The binder covers a patch of a YbaB/EbfC family nucleoid-associated protein from Streptosporangiaceae, made up of one face of a helix, the end of a strand and nearby loops. The binder is a nanobody, and both chains are numbered sequentially, without an antibody numbering scheme. All structures and binding effects here are computed predictions, not experimental findings.

Target sequence: MATAHAESKDGWVSVEYNTAVGVQDLRLDPRAMRMDSAGLAATILALIRQAREQAEAEDRRRAEELLGTDNGLFADRQFIGDQLRHATGTLQQNLEQASATIDRIRALLRP

Starting nanobody: QVQLVESGGGLVQAGGSLRLSCAASGATSSLAEMTWFRQAPGKEREFVAAVILSVGYTTYLPSVKGRFTISRDNAKNTVYLQMSSLKPEDTAVYYCGGQTQVLLDYDYPPDYWGQGTQVTVSS

Backbone model:
Amino acid sequence: MATAHAESKDGWVSVEYNTAVGVQDLRLDPRAMRMDSAGLAATILALIRQAREQAEAEDRRRAEELLGTDNGLFADRQFIGDQLRHATGTLQQNLEQASATIDRIRALLRP
Amino acid sequence: QVQLVESGGGLVQAGGSLRLSCAASGATSSLAEMTWFRQAPGKEREFVAAVILSVGYTTYLPSVKGRFTISRDNAKNTVYLQMSSLKPEDTAVYYCGGQTQVLLDYDYPPDYWGQGTQVTVSS
């Protein structure tokens, strides 16, 4: 399962996302804590979405390579279908977990 | 590559309104945030407004908050700046910016800039 990293341009916020696990890491530079809390929360949400999209795109690329080179090993439609269903379920869980985490951060950071 | 084209500038009397547009073309799916900056003669470029495209969150320069509204039309890859209650101090060239990463510190320049559109507010 793919892992992707996304960060803000200034490097103050970064997120790591894995398609099997969801959000694996969130790092905040102390300088990010001086910004408007609603803006910080929006940044984190945007980075999570970006990292998820990158990781899911990498999983699709790997699946396409396996199908293209897999005239015997990974041509099982059941196996590919199970991987896609698992990734979709994980995404739903990760969005719920990320939303809850961000709500907690927003509550802590409200001016 | 992304190309940004501003339009909608012009001359307006104080208290009036104007809507600026920024049309994005090219690899627009790579954009995470779009911004407006302005530069008055003899002054440094100043951040005006931003929108984070994936979540719709907007940020404003305090002096324009409540008078200016940034918005977007996802179908047209276009961002707008609705300006109302305009003051002579708002006179400047307004630039649209775009970046592929969200930015917290607007002292950083965006990845892409347009050529700008002149807004002149007469008293």

At the start, the binder's CDR2 loop lies against the target helix from Ala38 to Arg49, while CDR3 follows the target loop around Lys9 and Asp10. Each trial makes substitutions in the template, meaning the best design so far, and is compared with it.

## Trial 1: Positions 52 and 108

How is binding affected by Ile52Thr + Tyr108Lys? Very negatively, by prediction. In the template, Ile52 rests on the target's Ala42 and Tyr108 on its Asp10, but the variant cannot be placed reliably. A smaller, polar threonine may suit the alanine poorly, though either substitution could be responsible.

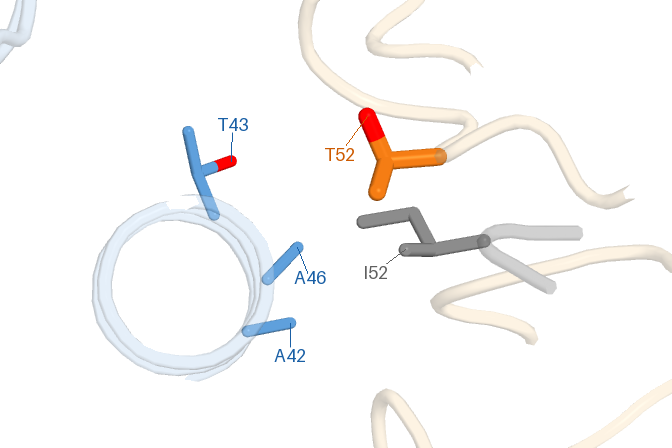
Ile52Thr beside target Ala42, Thr43 and Ala46, with the old side chain gray, the new one orange and target residues blue. Dashes in these pictures mark polar contacts in a single prediction; a bond that most other predictions lack is treated as absent in the text.

## Trial 2: Positions 57 and 111

If we introduce Tyr57Leu + Asp111Trp, should we expect improvement? No, expect a steep decline. Tyr57 covers the target's Ala38, Gly39 and Ala42 and hydrogen-bonds to Asp36 and the Gly39 backbone, while Asp111 forms a salt bridge with Lys9. Leucine lacks the hydroxyl and tryptophan the charge, which may explain why no dependable pose emerges.

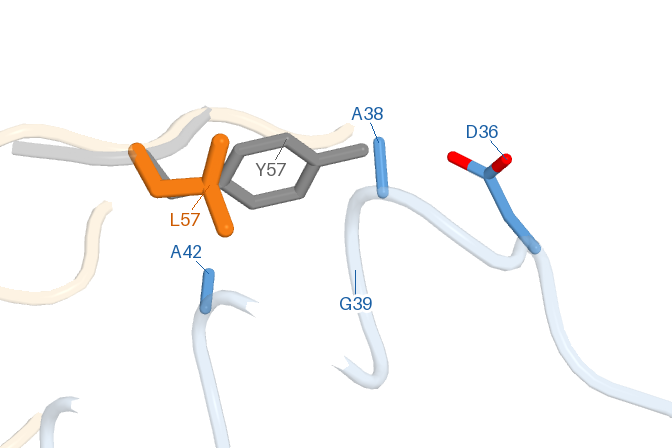
Tyr57Leu laid onto the template's pose, with target Asp36, Ala38, Gly39 and Ala42.

## Trial 3: Position 104

After Leu104Glu, how well does this nanobody bind? Better than before, the prediction says. Leu104 lies against the target's Asp10, Trp12, Val13, Ala32, Met35 and Thr43, with a backbone hydrogen bond to Asp10. Glutamate keeps only the Met35 contact. The binder also loses the hydrogen bonds from Tyr57 to Asp36 and Asp105 to Asp10, and Gln101's contact with Ser8. These losses do not explain the gain, but Glu104 enters the template.

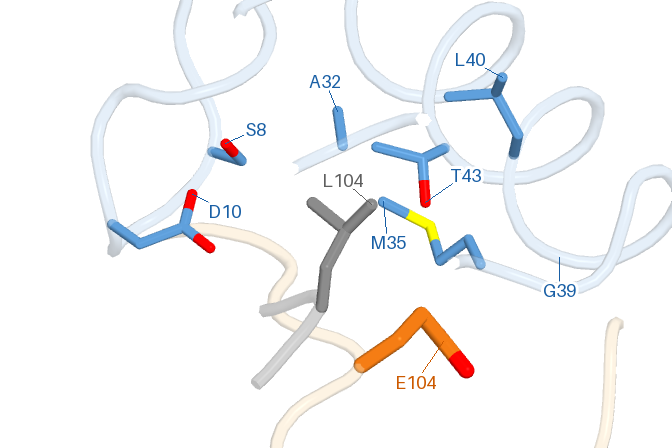
Leu104Glu among target residues including Ser8, Asp10, Met35 and Thr43.

## Trial 4: Position 52

Does the Ile52Met variant lose or gain affinity relative to the template? It is predicted to lose a great deal. Isoleucine sits on the target's Ala42, whereas methionine leaves the binding arrangement uncertain. Both are hydrophobic, so shape probably matters: a long, flexible chain may fit this spot less well than a compact, branched one.

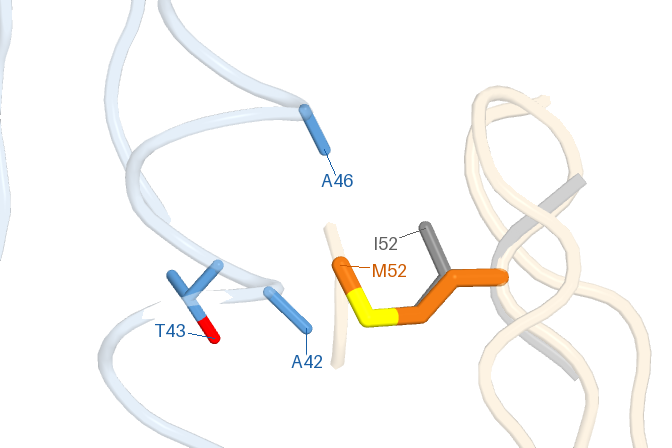
Ile52Met laid onto the template's pose, near target Ala42, Thr43 and Ala46.

## Trial 5: Positions 52 and 103

Would Ile52Gln + Leu103Ile count as affinity maturation? No, modelled affinity erodes sharply, and no trustworthy complex is found. Glutamine puts a polar, unbranched chain where isoleucine meets the target's Ala42, echoing the earlier trouble there. Leu103, which lies against the target's Lys9 and Asp10, changes shape too, so the blame cannot be assigned.

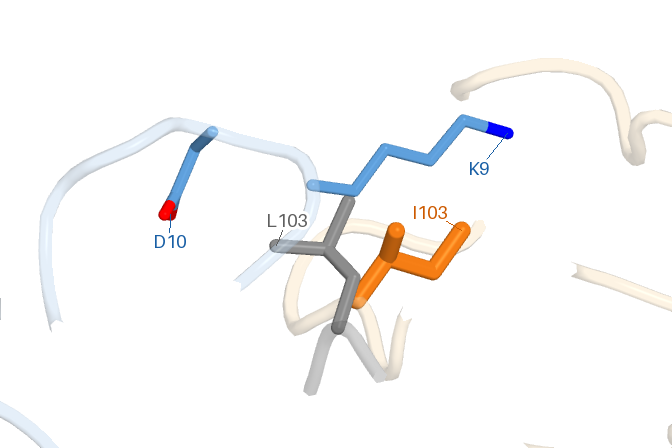
Leu103Ile laid onto the template's pose, beside target Lys9 and Asp10.

## Trial 6: Position 108

Does Tyr108Glu make the binder stickier? No, it is predicted to be far less sticky. Tyr108 has no stable contact with the target in this template, yet replacing it leaves the whole pose in doubt. The contacts offer no explanation, although an indirect effect on the shape of CDR3 is possible.

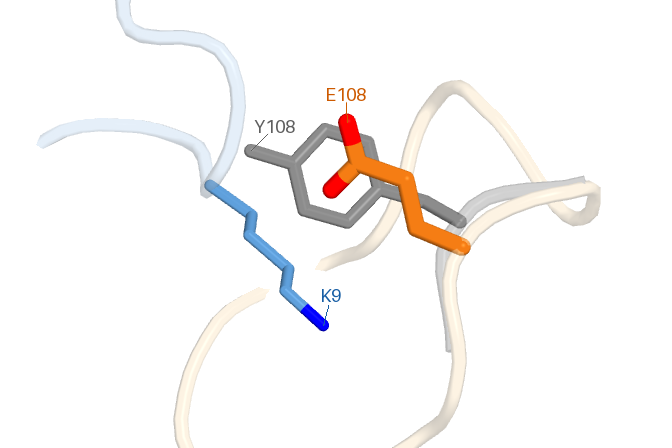
Tyr108Glu with target Lys9.

## Trial 7: Positions 101 and 108

What does Gln101Ser + Tyr108Asp do to binding? It harms predicted binding severely, leaving no reliable placement. Gln101 hydrogen-bonds to the backbone of the target's Glu7 and leans on Lys9, and serine may be too short to do either. Tyr108 again has no lasting contact to lose, and its share in the decline is unknown.

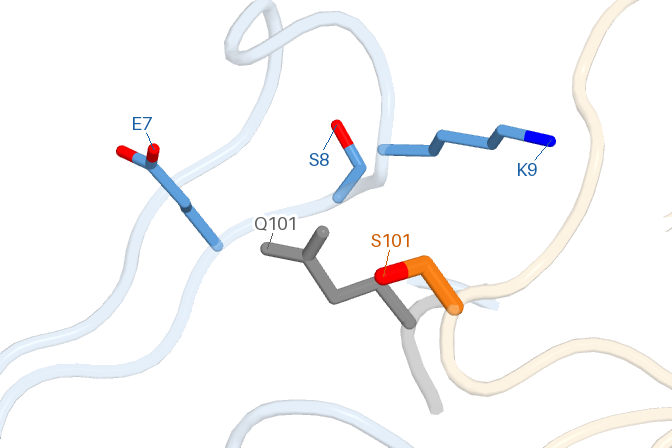
Gln101Ser beside target Glu7, Ser8 and Lys9.

## Trial 8: Positions 32 and 99

Should we expect Ala32Gln + Gln99Asp to improve the binder? Yes, improvement is expected. The binder's Ala32, in CDR1, makes no consistent contact, but the longer glutamine reaches the target's Gln50. Gln99 only grazes the target's Lys9, whereas aspartate forms a salt bridge with it. Either added reach or charge pairing could account for the gain, and both substitutions join the template.

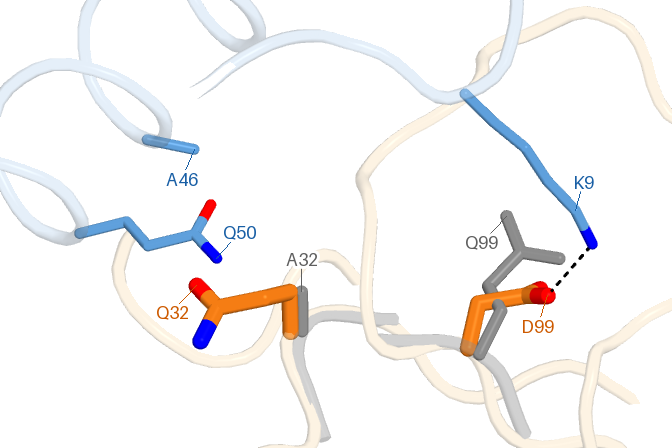
Ala32Gln + Gln99Asp with target Lys9, Ala46 and Gln50.

## Trial 9: Positions 99 and 102

With Asp99Arg + Val102Phe, how well does the nanobody bind? Much less well, according to the model, which cannot settle on a pose. Arginine replaces a salt-bridge partner of the target's Lys9 with a like charge. Val102 bonds backbone to backbone with Lys9 and rests on Thr43, where phenylalanine may be too bulky. Either could disrupt the fit.

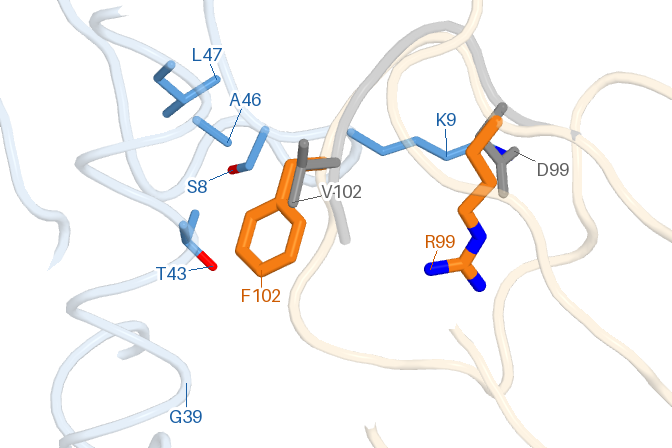
Asp99Arg + Val102Phe laid onto the template's pose, with target residues including Lys9, Thr43 and Ala46.

## Trial 10: Positions 54 and 100

Is affinity lost or gained with Ser54Tyr + Thr100Ile? Predicted affinity is lost. Tyrosine still touches the target's Arg49, but Ser54's backbone hydrogen bond to it disappears, as does the contact between the binder's Val55 and Arg49. Position 100 keeps its backbone bond to the target's Gln50. This suggests that the large ring unsettles CDR2, though it is not tested alone.

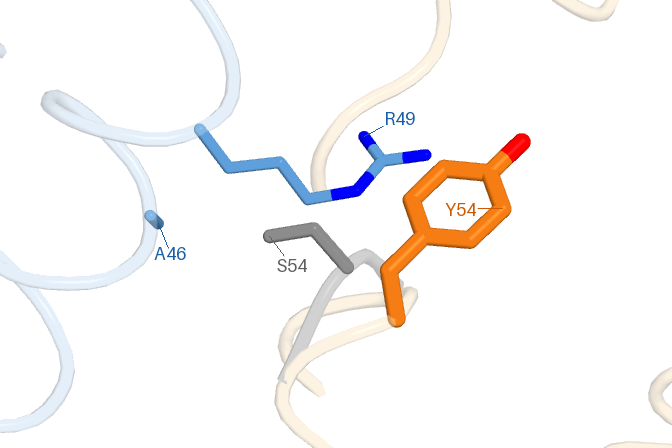
Ser54Tyr near target Ala46 and Arg49.

## Trial 11: Positions 101 and 104

Does Gln101Lys + Glu104Leu mature affinity? No, computed affinity erodes. Lys101 trades the hydrogen bond to the target's Glu7 backbone for a salt bridge with Glu7, and touches Ser8 as well as Lys9. Leu104 regains most of its original contacts, and the binder's Asp105 and Tyr108 return to Asp10. The richer interface does not explain the decline, but the result agrees with the earlier preference for glutamate at 104.

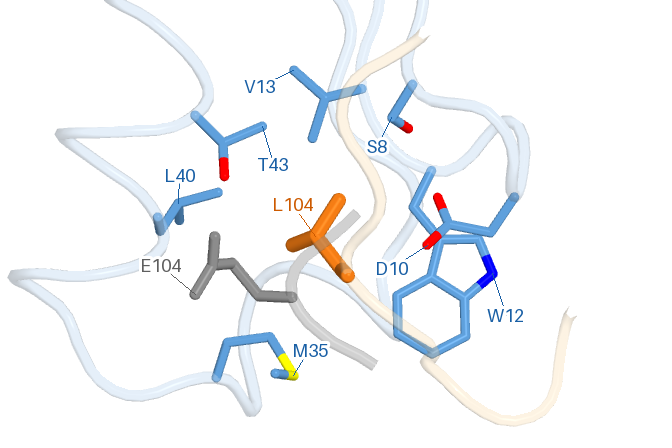
Glu104Leu among target residues including Asp10, Trp12, Val13, Met35 and Thr43.

## Trial 12: Positions 52 and 110

Is the binder stickier with Ile52Leu + Pro110Arg? No, it is predicted to be about equally sticky, so the template stands. Leucine keeps the contact with the target's Ala42, consistent with a preference for branched hydrophobic chains. Pro110 only brushes the target's Lys9, while arginine brings a like charge near it. The binder's Tyr108 gains contacts with Lys9 and Asp10, so small effects may be cancelling.

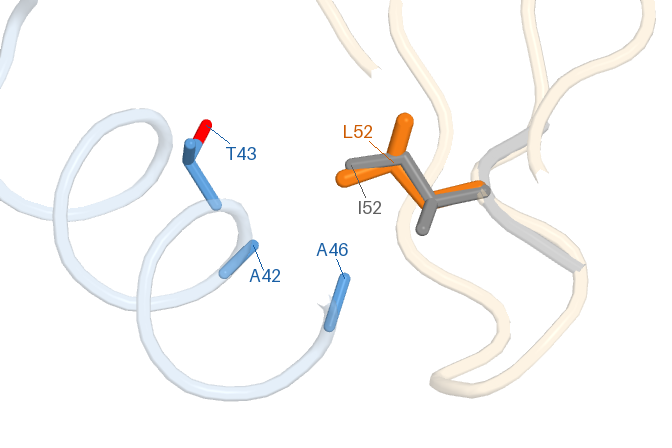
Ile52Leu beside target Ala42, Thr43 and Ala46.

## Trial 13: Positions 55 and 99

How does binding respond to Val55Ala + Asp99Ile? Very badly in the prediction, with no convincing arrangement of the two proteins. Val55 lies across the target's Leu45, Ala46 and Arg49, and alanine offers less surface to cover them. Isoleucine cannot keep Asp99's salt bridge to Lys9. Both losses are plausible causes.

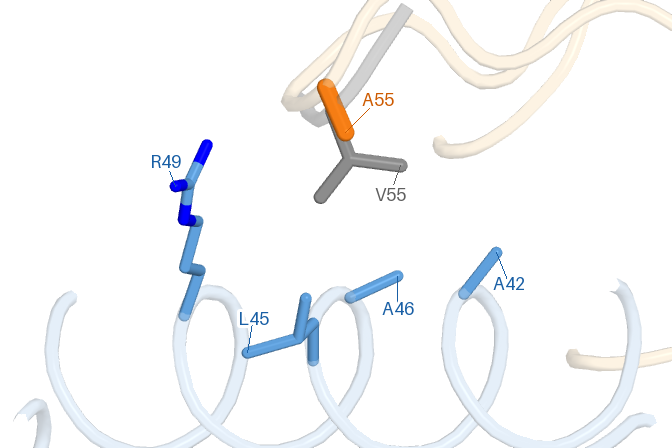
Val55Ala laid onto the template's pose, with target Ala42, Leu45, Ala46 and Arg49.

## Trial 14: Positions 32 and 103

If we make Gln32Ser + Leu103Pro, is improvement likely? No, expect a large decline. Serine hardly reaches the target's Gln50, on which Gln32 rests. Proline keeps Leu103's contact with Lys9 but loses Asp10, and its ring may constrain CDR3. The binder's Glu104 gains hydrogen bonds to Ser8 and the Asp10 backbone, evidently without compensating.

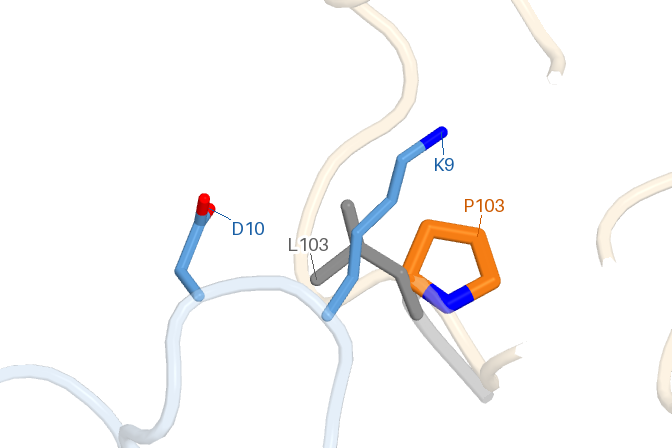
Leu103Pro beside target Lys9 and Asp10.

## Trial 15: Positions 102 and 103

How well does the nanobody bind after Val102Ile + Leu103Pro? Less well than before, by prediction. Ile102 keeps the backbone bond to the target's Lys9 but loses Thr43, and Pro103 again loses Asp10. The binder's Gln101 lets go of the Glu7 backbone, although Tyr57 bonds to Asp36 and Glu104 to Ser8. Proline is common to this decline and the previous one, making it a suspect without isolating it.

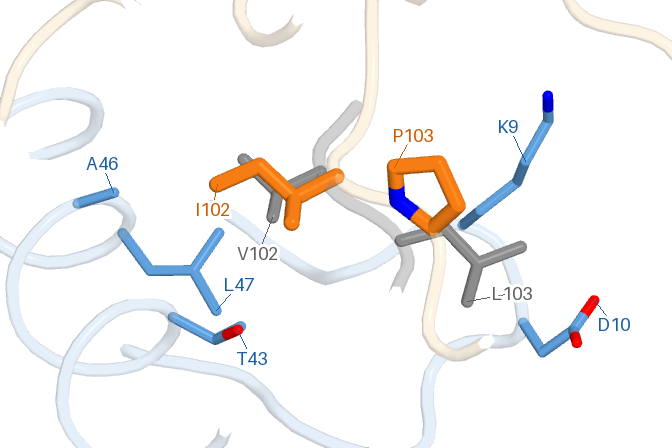
Val102Ile + Leu103Pro with target residues including Lys9, Asp10 and Thr43.

## Trial 16: Positions 105 and 108

Does Asp105His + Tyr108Asp lose or gain affinity? It gains predicted affinity, and both substitutions are kept. Asp105 has no steady partner, whereas histidine hydrogen-bonds to the target's Asp10 and lies against Trp12. Glu104 adds bonds to Ser8 and the Asp10 backbone, while Leu103 loses Asp10 and Pro109 loses its backbone bond to Lys9.

Tyr108 only skims Asp10, and aspartate places a like charge near it. Histidine therefore looks the likelier source of the gain, but neither substitution is tested alone. Asp108 also appears in the much poorer variant of trial 7, so its surroundings seem to matter.

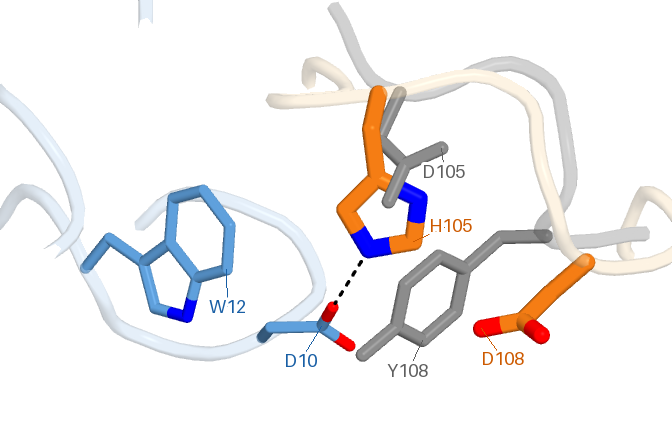
Asp105His + Tyr108Asp beside target Asp10 and Trp12.

## What this target wants

The best design carries Ala32Gln + Gln99Asp + Leu104Glu + Asp105His + Tyr108Asp. It is predicted to bind far better than the starting nanobody, with a confidently modelled interface.

Final nanobody: QVQLVESGGGLVQAGGSLRLSCAASGATSSLQEMTWFRQAPGKEREFVAAVILSVGYTTYLPSVKGRFTISRDNAKNTVYLQMSSLKPEDTAVYYCGGDTQVLEHYDDPPDYWGQGTQVTVSS

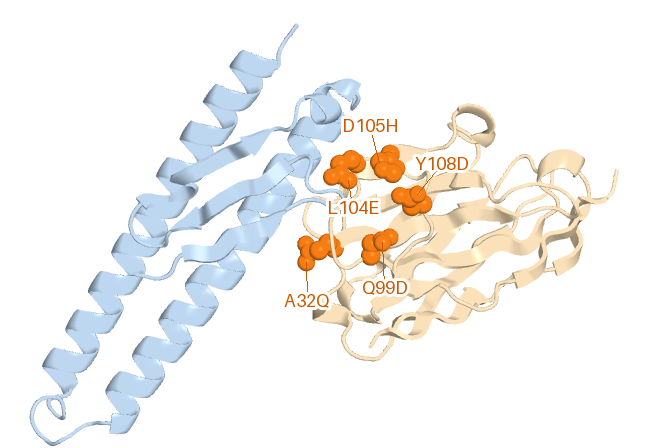
The final complex, with the target pale blue, the binder pale orange and side chains that differ from the start as orange spheres.

Along the target helix, the predictions favor a branched hydrophobic residue, isoleucine or leucine, at binder position 52 over Ala42. The best design also keeps Val55 on Leu45 and Ala46, Tyr57 across Ala38, Gly39 and Ala42, and a small Ser54 whose backbone bonds to Arg49. Its Gln32 is long enough to reach Gln50.

Along the target loop, they favor acidic side chains at binder positions 99 and 111, both paired with Lys9. Gln101 bonds to the Glu7 backbone, Val102 bridges Lys9 and Thr43, and Leu103 rests on Lys9. Glutamate is preferred to leucine at 104, where it finally bonds to Ser8 and the backbone of Asp10, Gly11 and Trp12. Histidine at 105 supplies a hydrogen bond to Asp10 and a ring against Trp12.

The clearest things to avoid are methionine at 52 and glutamate at 108, each predicted to be very damaging alone. Paired substitutions also argue, less firmly, against polar residues at 52, bulk at 54 or 102, shorter side chains at 32, 55 or 101, proline at 103, and giving up Tyr57 or the acids facing Lys9. Extra contacts alone do not ensure better predicted binding.